# A nanobody against ribosome-binding factor A

An asparagine at the end of a helix marks this site on bacterial ribosome-binding factor A. Its amide can both donate and accept hydrogen bonds, and it lies among hydrophobic side chains, close to an acidic loop residue. All structures here are predictions, and effects on binding are estimated from those models rather than measured.

Target: MSRRSEKVGNTLQKALSEIIRLNFDFKVLVSVTEVDISPDLSQAKVYLSVMSDQEIKDSVRNELENNKSNIKNSISDFIKLRMIPELVFILDETIEKAERIQRLIDQANISSLQE

Starting nanobody (VHH): EVQLVESGGGLVQPGGSLRLSCAASGFTNSALVMGWFRQAPGQEREFVALIRVVTGKLDYEDSAKGRFTISRDNAKNTVYLQMNSLKPEDTGVYFCAALALVKGSGGYADYWGQGTQVTVSS

Predicted starting complex, target first:
């Protein structure tokens, strides 16, 4: 991964977070956890953490997909690229899995402290 | 550079109408929210109406609902406020405002026009 694509990814992650906060009325916590830009800058994978059941997760992704063209337009002058990457919204459940594992570790630590 | 320039203010009788315009430059594709605020002499600026640029959702303060309409023309980079059934309490300086992404940072900043006077008086 080039330093340029990594820098663009980090900047885009922050911008997409603001777009979601200012323009969407999601009833659940939605976070942009990572943006992964392809080396040729043609595609941006936008990883989303949605703290809800699967039905709501799919609804959040669909709403963002329905507004993809407007989201892309809002970032076009912000990112100095010849071509704005195609946005792909991906539900990232890795954070929820890691949180479940961390809760189990915390429970074990609490039991240890009770010695 | 980001610039917001308002026009369309003036003197109007109660019950009359005005259409405010805000010509925006320097951030059209990075604006996230655009809208209108007003300020009467000796008072704080108060929210009137806004448009969420990405979703197209509109928000109005209570007294403006049903009388004012905010709209945006993407091709002309212009935001409008159609004000109908004007009342003396609508008198004030109307400011165009925008929240837009700051190039290179992923954050946002607010931008303000210089304002246009609206006077509703017999």
């Amino acid at each position: 991964m080039s330093r340029r694509s990594e820098k663009v990814g980090n900047t885009l992650q922050k911008a997409l977070s603001e777009i979601i906060r200012l323009n969407f009325d999601f009833k659940v916590l939605v976070s942009v956890t990572e943006v992964d830009i392809s080396p040729d800058l043609s595609q941006a994978k936008v990883y989303l953490s949605v703290m809800s059941d699967q039905e709501i997760k799919d609804s959040v992704r669909n709403e963002l997909e329905n507004n993809k063209s407007n989201i892309k337009n809002s970032i076009s002058d912000f990112i100095k690229l010849r071509m704005i990457p195609e946005l792909v919204f991906i539900l990232d459940e890795t954070i929820e899995k890691a949180e479940r594992i961390q809760r189990l570790i915390d429970q074990a630590n609490i039991s240890s402290l009770q010695e | 550079e980001v610039q917001l320039v308002e026009s369309g203010g003036g003197l109007v009788q109660p019950g009359g109408s005005l259409r405010l315009s805000c010509a925006a430059s320097g951030f059209t594709n990075s604006a996230l929210v655009m809208g209108w605020f007003r300020q009467a002499p000796g008072q704080e600026r108060e929210f009137v109406a806004l448009i969420r640029v990405v979703t197209g959702k509109l928000d109005y303060e209570d007294s403006a609902k049903g009388r004012f309409t905010i709209s945006r023309d993407n091709a002309k980079n212009t935001v409008y406020l159609q004000m109908n059934s004007l009342k003396p309490e609508d008198t004030g300086v109307y400011f165009c405002a925008a929240l837009a992404l700051v190039k290179g940072s992923g954050g946002y900043a607010d931008y303000w026009g210089q304002g246009t006077q609206v006077t509703v008086s017999s």

Numbering is sequential along each chain, with no antibody scheme, and every swap is in the binder. The asparagine is target Asn23, which hydrogen-bonds to the backbone of binder Leu32 in CDR1 and Val53 and Val54 in CDR2. Each design is made from the running best, initially the starting nanobody.

## Around target Asn23

Arg52→Thr + Val53→Thr + Gly106→Asp is predicted to diminish binding sharply. Binder Arg52 lies against target Asn23 and forms a salt bridge with Asp25, which threonine cannot reproduce. Binder Gly106 makes a backbone hydrogen bond with target Ala15, an approach that a side chain might obstruct. The variant has no reliable pose, so both explanations are inferences.

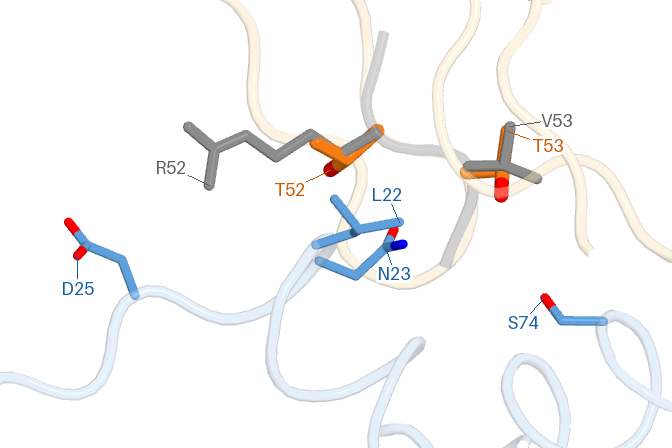
Arg52→Thr and Val53→Thr near target Asn23 and Asp25, with old side chains gray, new ones orange and target residues blue. Dashes in these pictures mark polar contacts in a single prediction; the text counts only contacts that most of the models share.

Val33→Phe + Val54→Ser underperforms by a wide margin in silico. Binder Val33 only grazes target Leu22, whereas Val54 nestles among target Ile19, Asn23, Phe24, Asn70 and Ile71. Serine may leave this largely hydrophobic pocket underfilled, though no dependable model shows it.

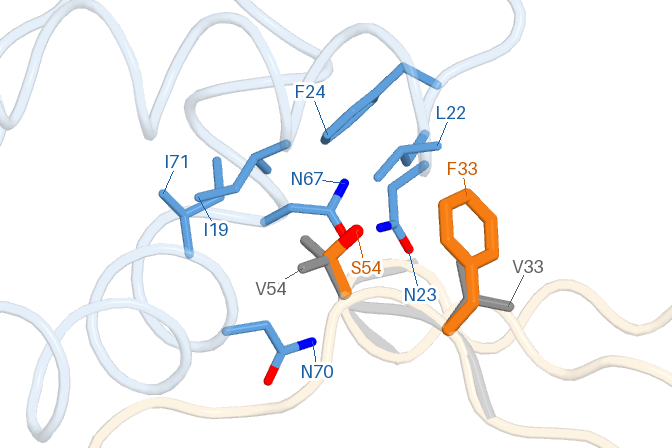
Val54→Ser and Val33→Phe, laid onto the earlier pose, near target Ile19, Leu22 and Phe24.

Leu32→Asn + Gly106→Asn is expected to reduce affinity greatly. Binder Leu32 covers target Ile19 and Leu22, a nonpolar surface that probably suits an amide poorly. With the new pose uncertain, losing the glycine beside target Ala15 could matter as much.

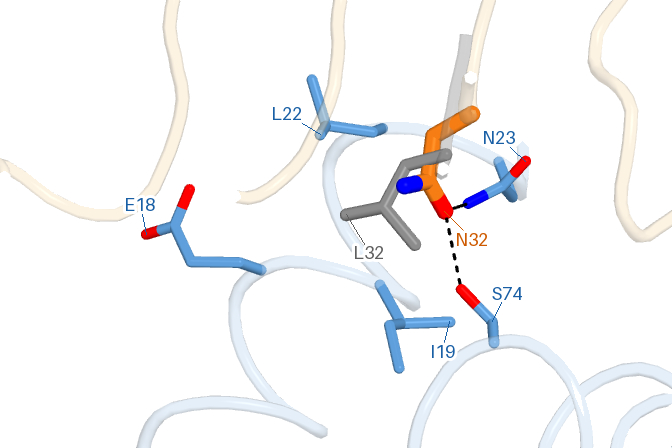
Leu32→Asn beside target Ile19, Leu22 and Asn23.

## The helix facing CDR1 and the pocket under CDR2

With Asn29→Arg + Val54→Tyr, predicted binding diminishes steeply. Binder Asn29 hydrogen-bonds to target Ser76 and, backbone to backbone, to Ser74. Arginine may be too long for this arrangement and tyrosine too large for the valine's pocket, but neither can be placed with confidence.

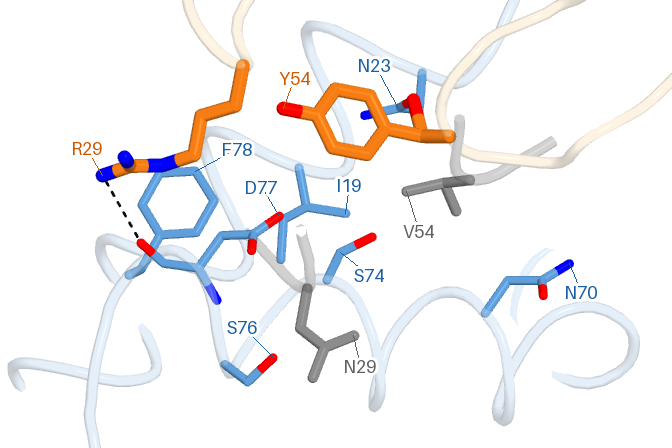
Val54→Tyr and Asn29→Arg with target Ile19, Asn23, Ser74 and Ser76.

Asn29→Thr + Thr55→Asp heavily underperforms the running best in silico and yields no trustworthy pose. Binder Thr55 hydrogen-bonds to the backbone of target Asn23 and rests on Phe24. Aspartate could disturb that bond and bring negative charge toward target Asp25, while binder Thr29 might miss target Ser76.

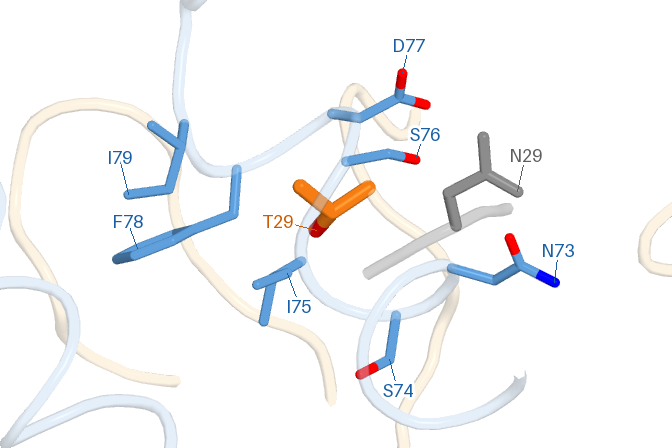
Asn29→Thr, set on the earlier pose, beside target Ser74, Ser76 and Asp77.

Asn29→Gln + Arg52→Asp + Val54→His is expected to reduce affinity. An acid replaces the basic partner of target Asp25, and a polar ring replaces the pocket valine. The pose is unresolved, and the contacts do not explain why this loss is milder than the preceding ones.

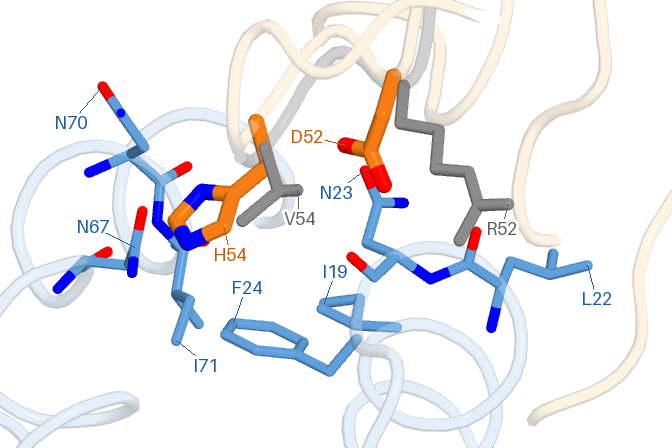
Val54→His and Arg52→Asp, overlaid on the earlier pose, near target Ile19, Asn23 and Phe24.

For Asn29→Asp + Leu32→Trp + Arg52→Lys, the prediction is much diminished binding. Lysine preserves the charge facing target Asp25, so likelier causes are tryptophan crowding target Ile19 and Leu22 or the new acid approaching target Asp77. No reliable structure distinguishes them.

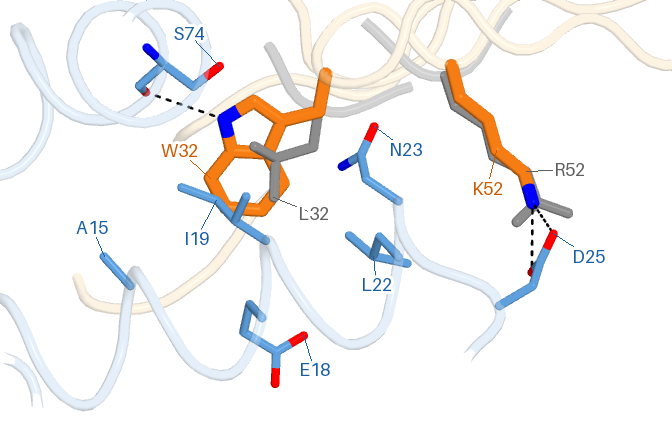
Leu32→Trp and Arg52→Lys with target Ile19, Leu22, Asn23 and Asp25.

## CDR2 and the helix facing CDR3

Val54→Gln + Ser105→Lys underperforms severely in silico, with no settled pose. Glutamine is longer and more polar than the pocket valine. The backbone of binder Ser105 hydrogen-bonds to target Lys14, so a lysine here may also meet repulsion.

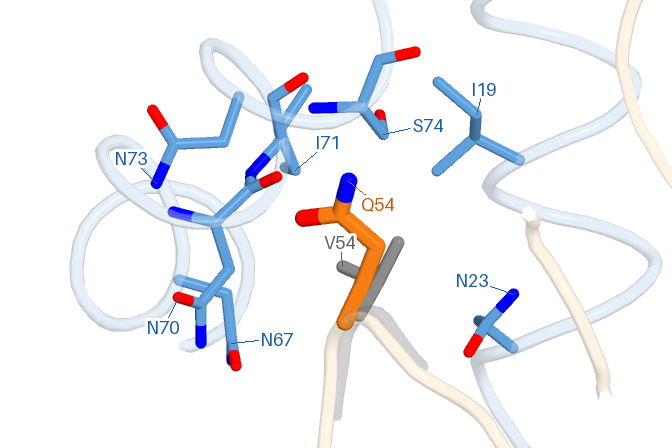
Val54→Gln, placed on the earlier pose, among target Ile19, Asn23, Asn70 and Ile71.

Val54→Trp + Tyr108→Lys is predicted to diminish binding greatly. Binder Tyr108 lies across target Glu18, Arg21 and Leu22 and hydrogen-bonds to that arginine, which lysine might repel. Tryptophan may meanwhile overfill the pocket, although the new geometry is uncertain.

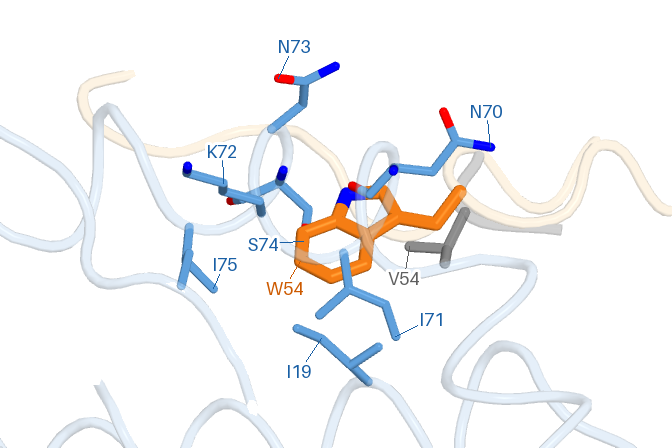
Val54→Trp, laid onto the earlier pose, against target Ile19, Asn70 and Ile71.

With Asn29→Ser + Arg52→Ile + Ser105→Thr, expected affinity is strongly reduced. The serine and threonine swaps are chemically modest, while isoleucine cannot form a salt bridge with target Asp25. Lost charge is a plausible cause, without a dependable pose to confirm it.

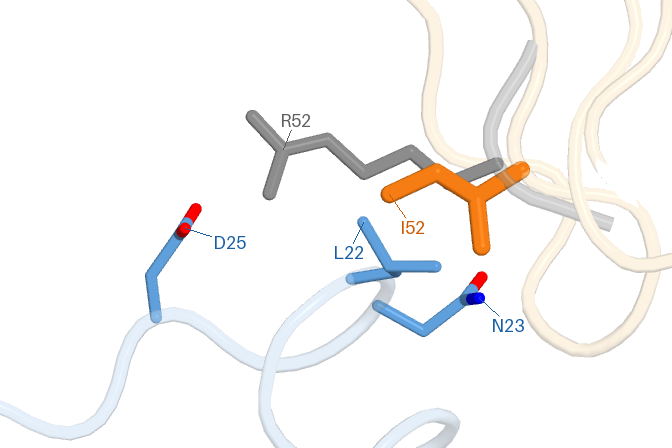
Arg52→Ile, set on the earlier pose, near target Leu22, Asn23 and Asp25.

## The charged rim

Arg52→Lys + Lys57→Arg + Tyr108→Val is predicted to boost binding greatly, and it becomes the running best. Binder Lys52 keeps the contact with target Asn23 and the salt bridge to Asp25. Where binder Lys57 only brushes target Asp25 and Glu63, Arg57 forms salt bridges with both, perhaps because its broad guanidinium group reaches carboxylates more readily. Binder Thr55 also gains a backbone hydrogen bond to target Asn23.

In CDR3, Val108 still touches target Glu18 and Leu22 but gives up Arg21, and binder Ser105 loses its bond to target Lys14. Better charge pairing in CDR2 may outweigh these losses, though no swap is tested alone.

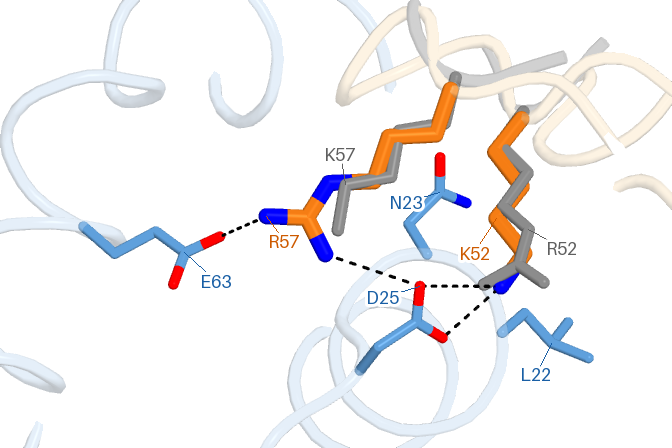
Arg52→Lys and Lys57→Arg with target Asn23, Asp25 and Glu63.

Thr28→Lys + Leu99→Arg outperforms the new running best in silico, and both swaps are carried forward. Binder Thr28 hydrogen-bonds to target Asp77, and Lys28 does so through its backbone, possibly helped by its positive charge. Binder Arg99 retains the leucine's contact with target Leu22 but sits near the like charge of target Arg21, while binder Val108 loses its packing against that same Leu22. These contacts do not readily explain the gain.

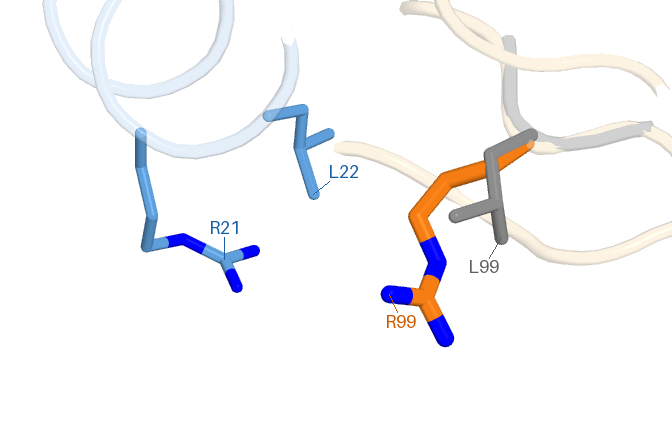
Leu99→Arg beside target Arg21 and Leu22.

Lys52→Val + Gly104→Arg is expected to reduce affinity sharply. Valine removes a salt-bridge partner of target Asp25, and arginine adds bulk where binder Gly104 skims target Thr11 and Phe78. Either could be responsible, and the complex cannot be modelled reliably.

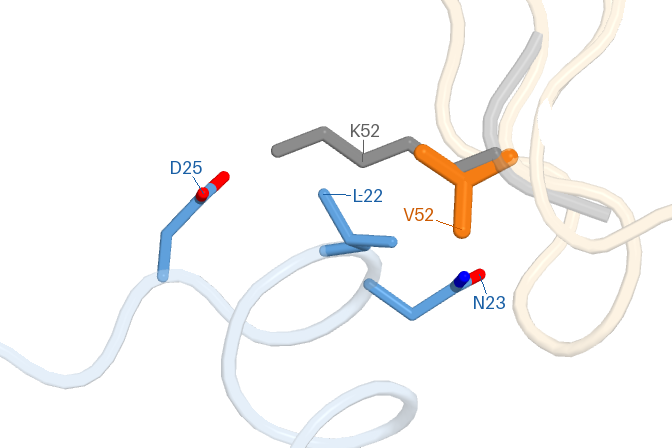
Lys52→Val, overlaid on the earlier pose, near target Asn23 and Asp25.

## The nonpolar patches and their edges

Lys28→His + Thr55→Leu + Ser105→Val underperforms in silico. Binder Leu55 touches target Phe24 and Asn67 but lacks the threonine's hydrogen bonds with Asn23, and binder Val54 slips off target Phe24. In CDR1, His28 loses the backbone bond to target Asp77, and binder Asn29 lets go of target Ser76 and Asp77. Binder position 105 stays peripheral, so the losses in CDR1 and CDR2 are the likelier cause.

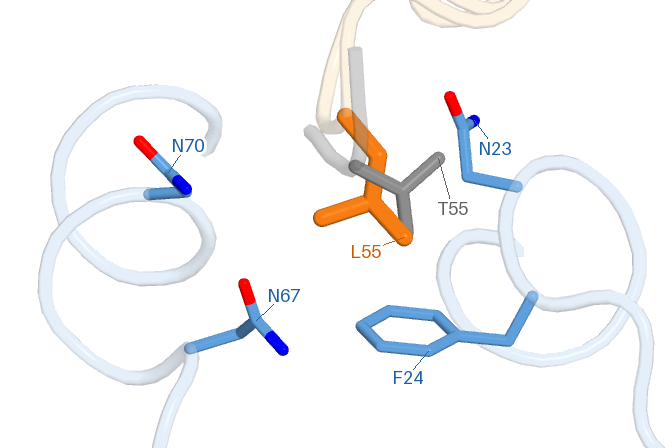
Thr55→Leu among target Asn23, Phe24 and Asn67.

Val54→Thr + Leu101→Tyr greatly diminishes predicted binding and leaves the pose in doubt. Threonine has nearly the shape of valine but would bring a hydroxyl into the pocket. Binder Leu101 rests on target Ala15 and Phe78, where tyrosine may not fit.

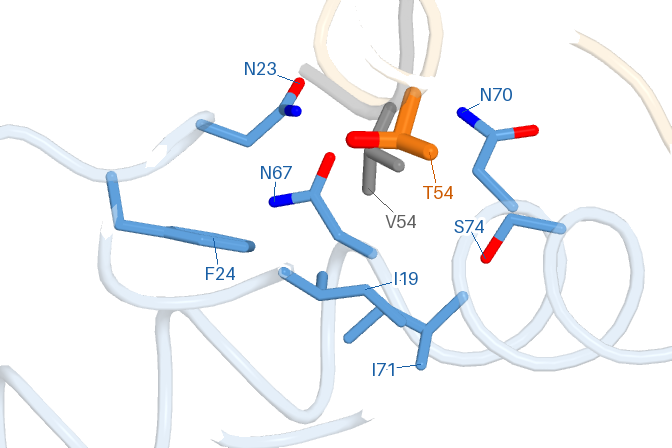
Val54→Thr, placed on the earlier pose, among target Ile19, Phe24 and Ile71.

Leu32→Tyr + Val33→Met + Gly107→Asn is expected to reduce affinity by a large margin. Binder Leu32 fits against target Glu18, Ile19 and Leu22, and a ring might displace its backbone from target Asn23. Binder Val33 and Gly107 make little or no contact, though swapping them could reshape their loops. No credible pose settles the question.

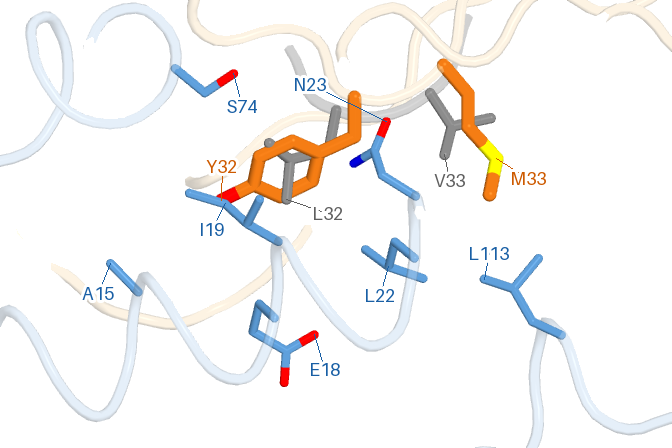
Leu32→Tyr and Val33→Met near target Glu18, Ile19, Leu22 and Asn23.

## The whole interface

The best design overall carries Thr28→Lys + Arg52→Lys + Lys57→Arg + Leu99→Arg + Tyr108→Val. It far outperforms the start in silico, and its interface is modelled with confidence.

Its sequence: EVQLVESGGGLVQPGGSLRLSCAASGFKNSALVMGWFRQAPGQEREFVALIKVVTGRLDYEDSAKGRFTISRDNAKNTVYLQMNSLKPEDTGVYFCAARALVKGSGGVADYWGQGTQVTVSS

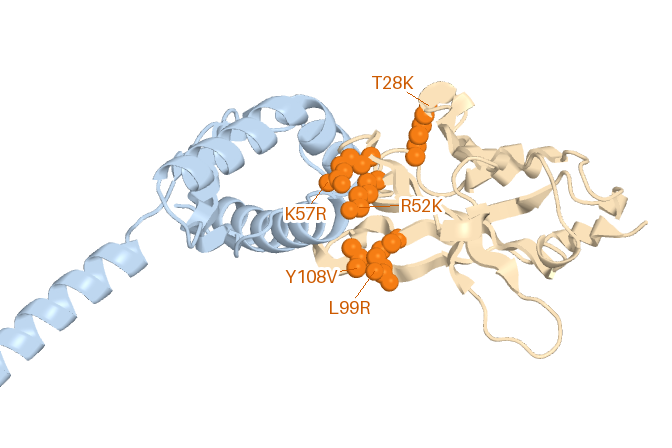
The final complex, with the target pale blue, the binder pale orange and side chains that differ from the start as orange spheres.

The predictions favor a binder that surrounds target Asn23 with backbone hydrogen bonds from positions 32 and 53 to 55. The preferred side chains are leucine at 32 over target Ile19 and Leu22, valine at 54 in the pocket, and threonine at 55, whose hydroxyl reaches the target backbone. Target Asp25 is best met by basic residues at binder positions 52 and 57, here lysine and arginine.

On the flanks, the favored designs keep binder Asn29 against target Ser76, binder Leu101 on target Ala15 and Phe78, and binder Gly106 close to the helix backbone. Binder positions 28, 99 and 108 accept some change of chemistry.

Because every swap comes with others, the cautions rest on recurring patterns. The predictions argue against polar or aromatic replacements at binder positions 32 and 54, loss of positive charge at 52, loss of the hydroxyl at 55, and added bulk at 106.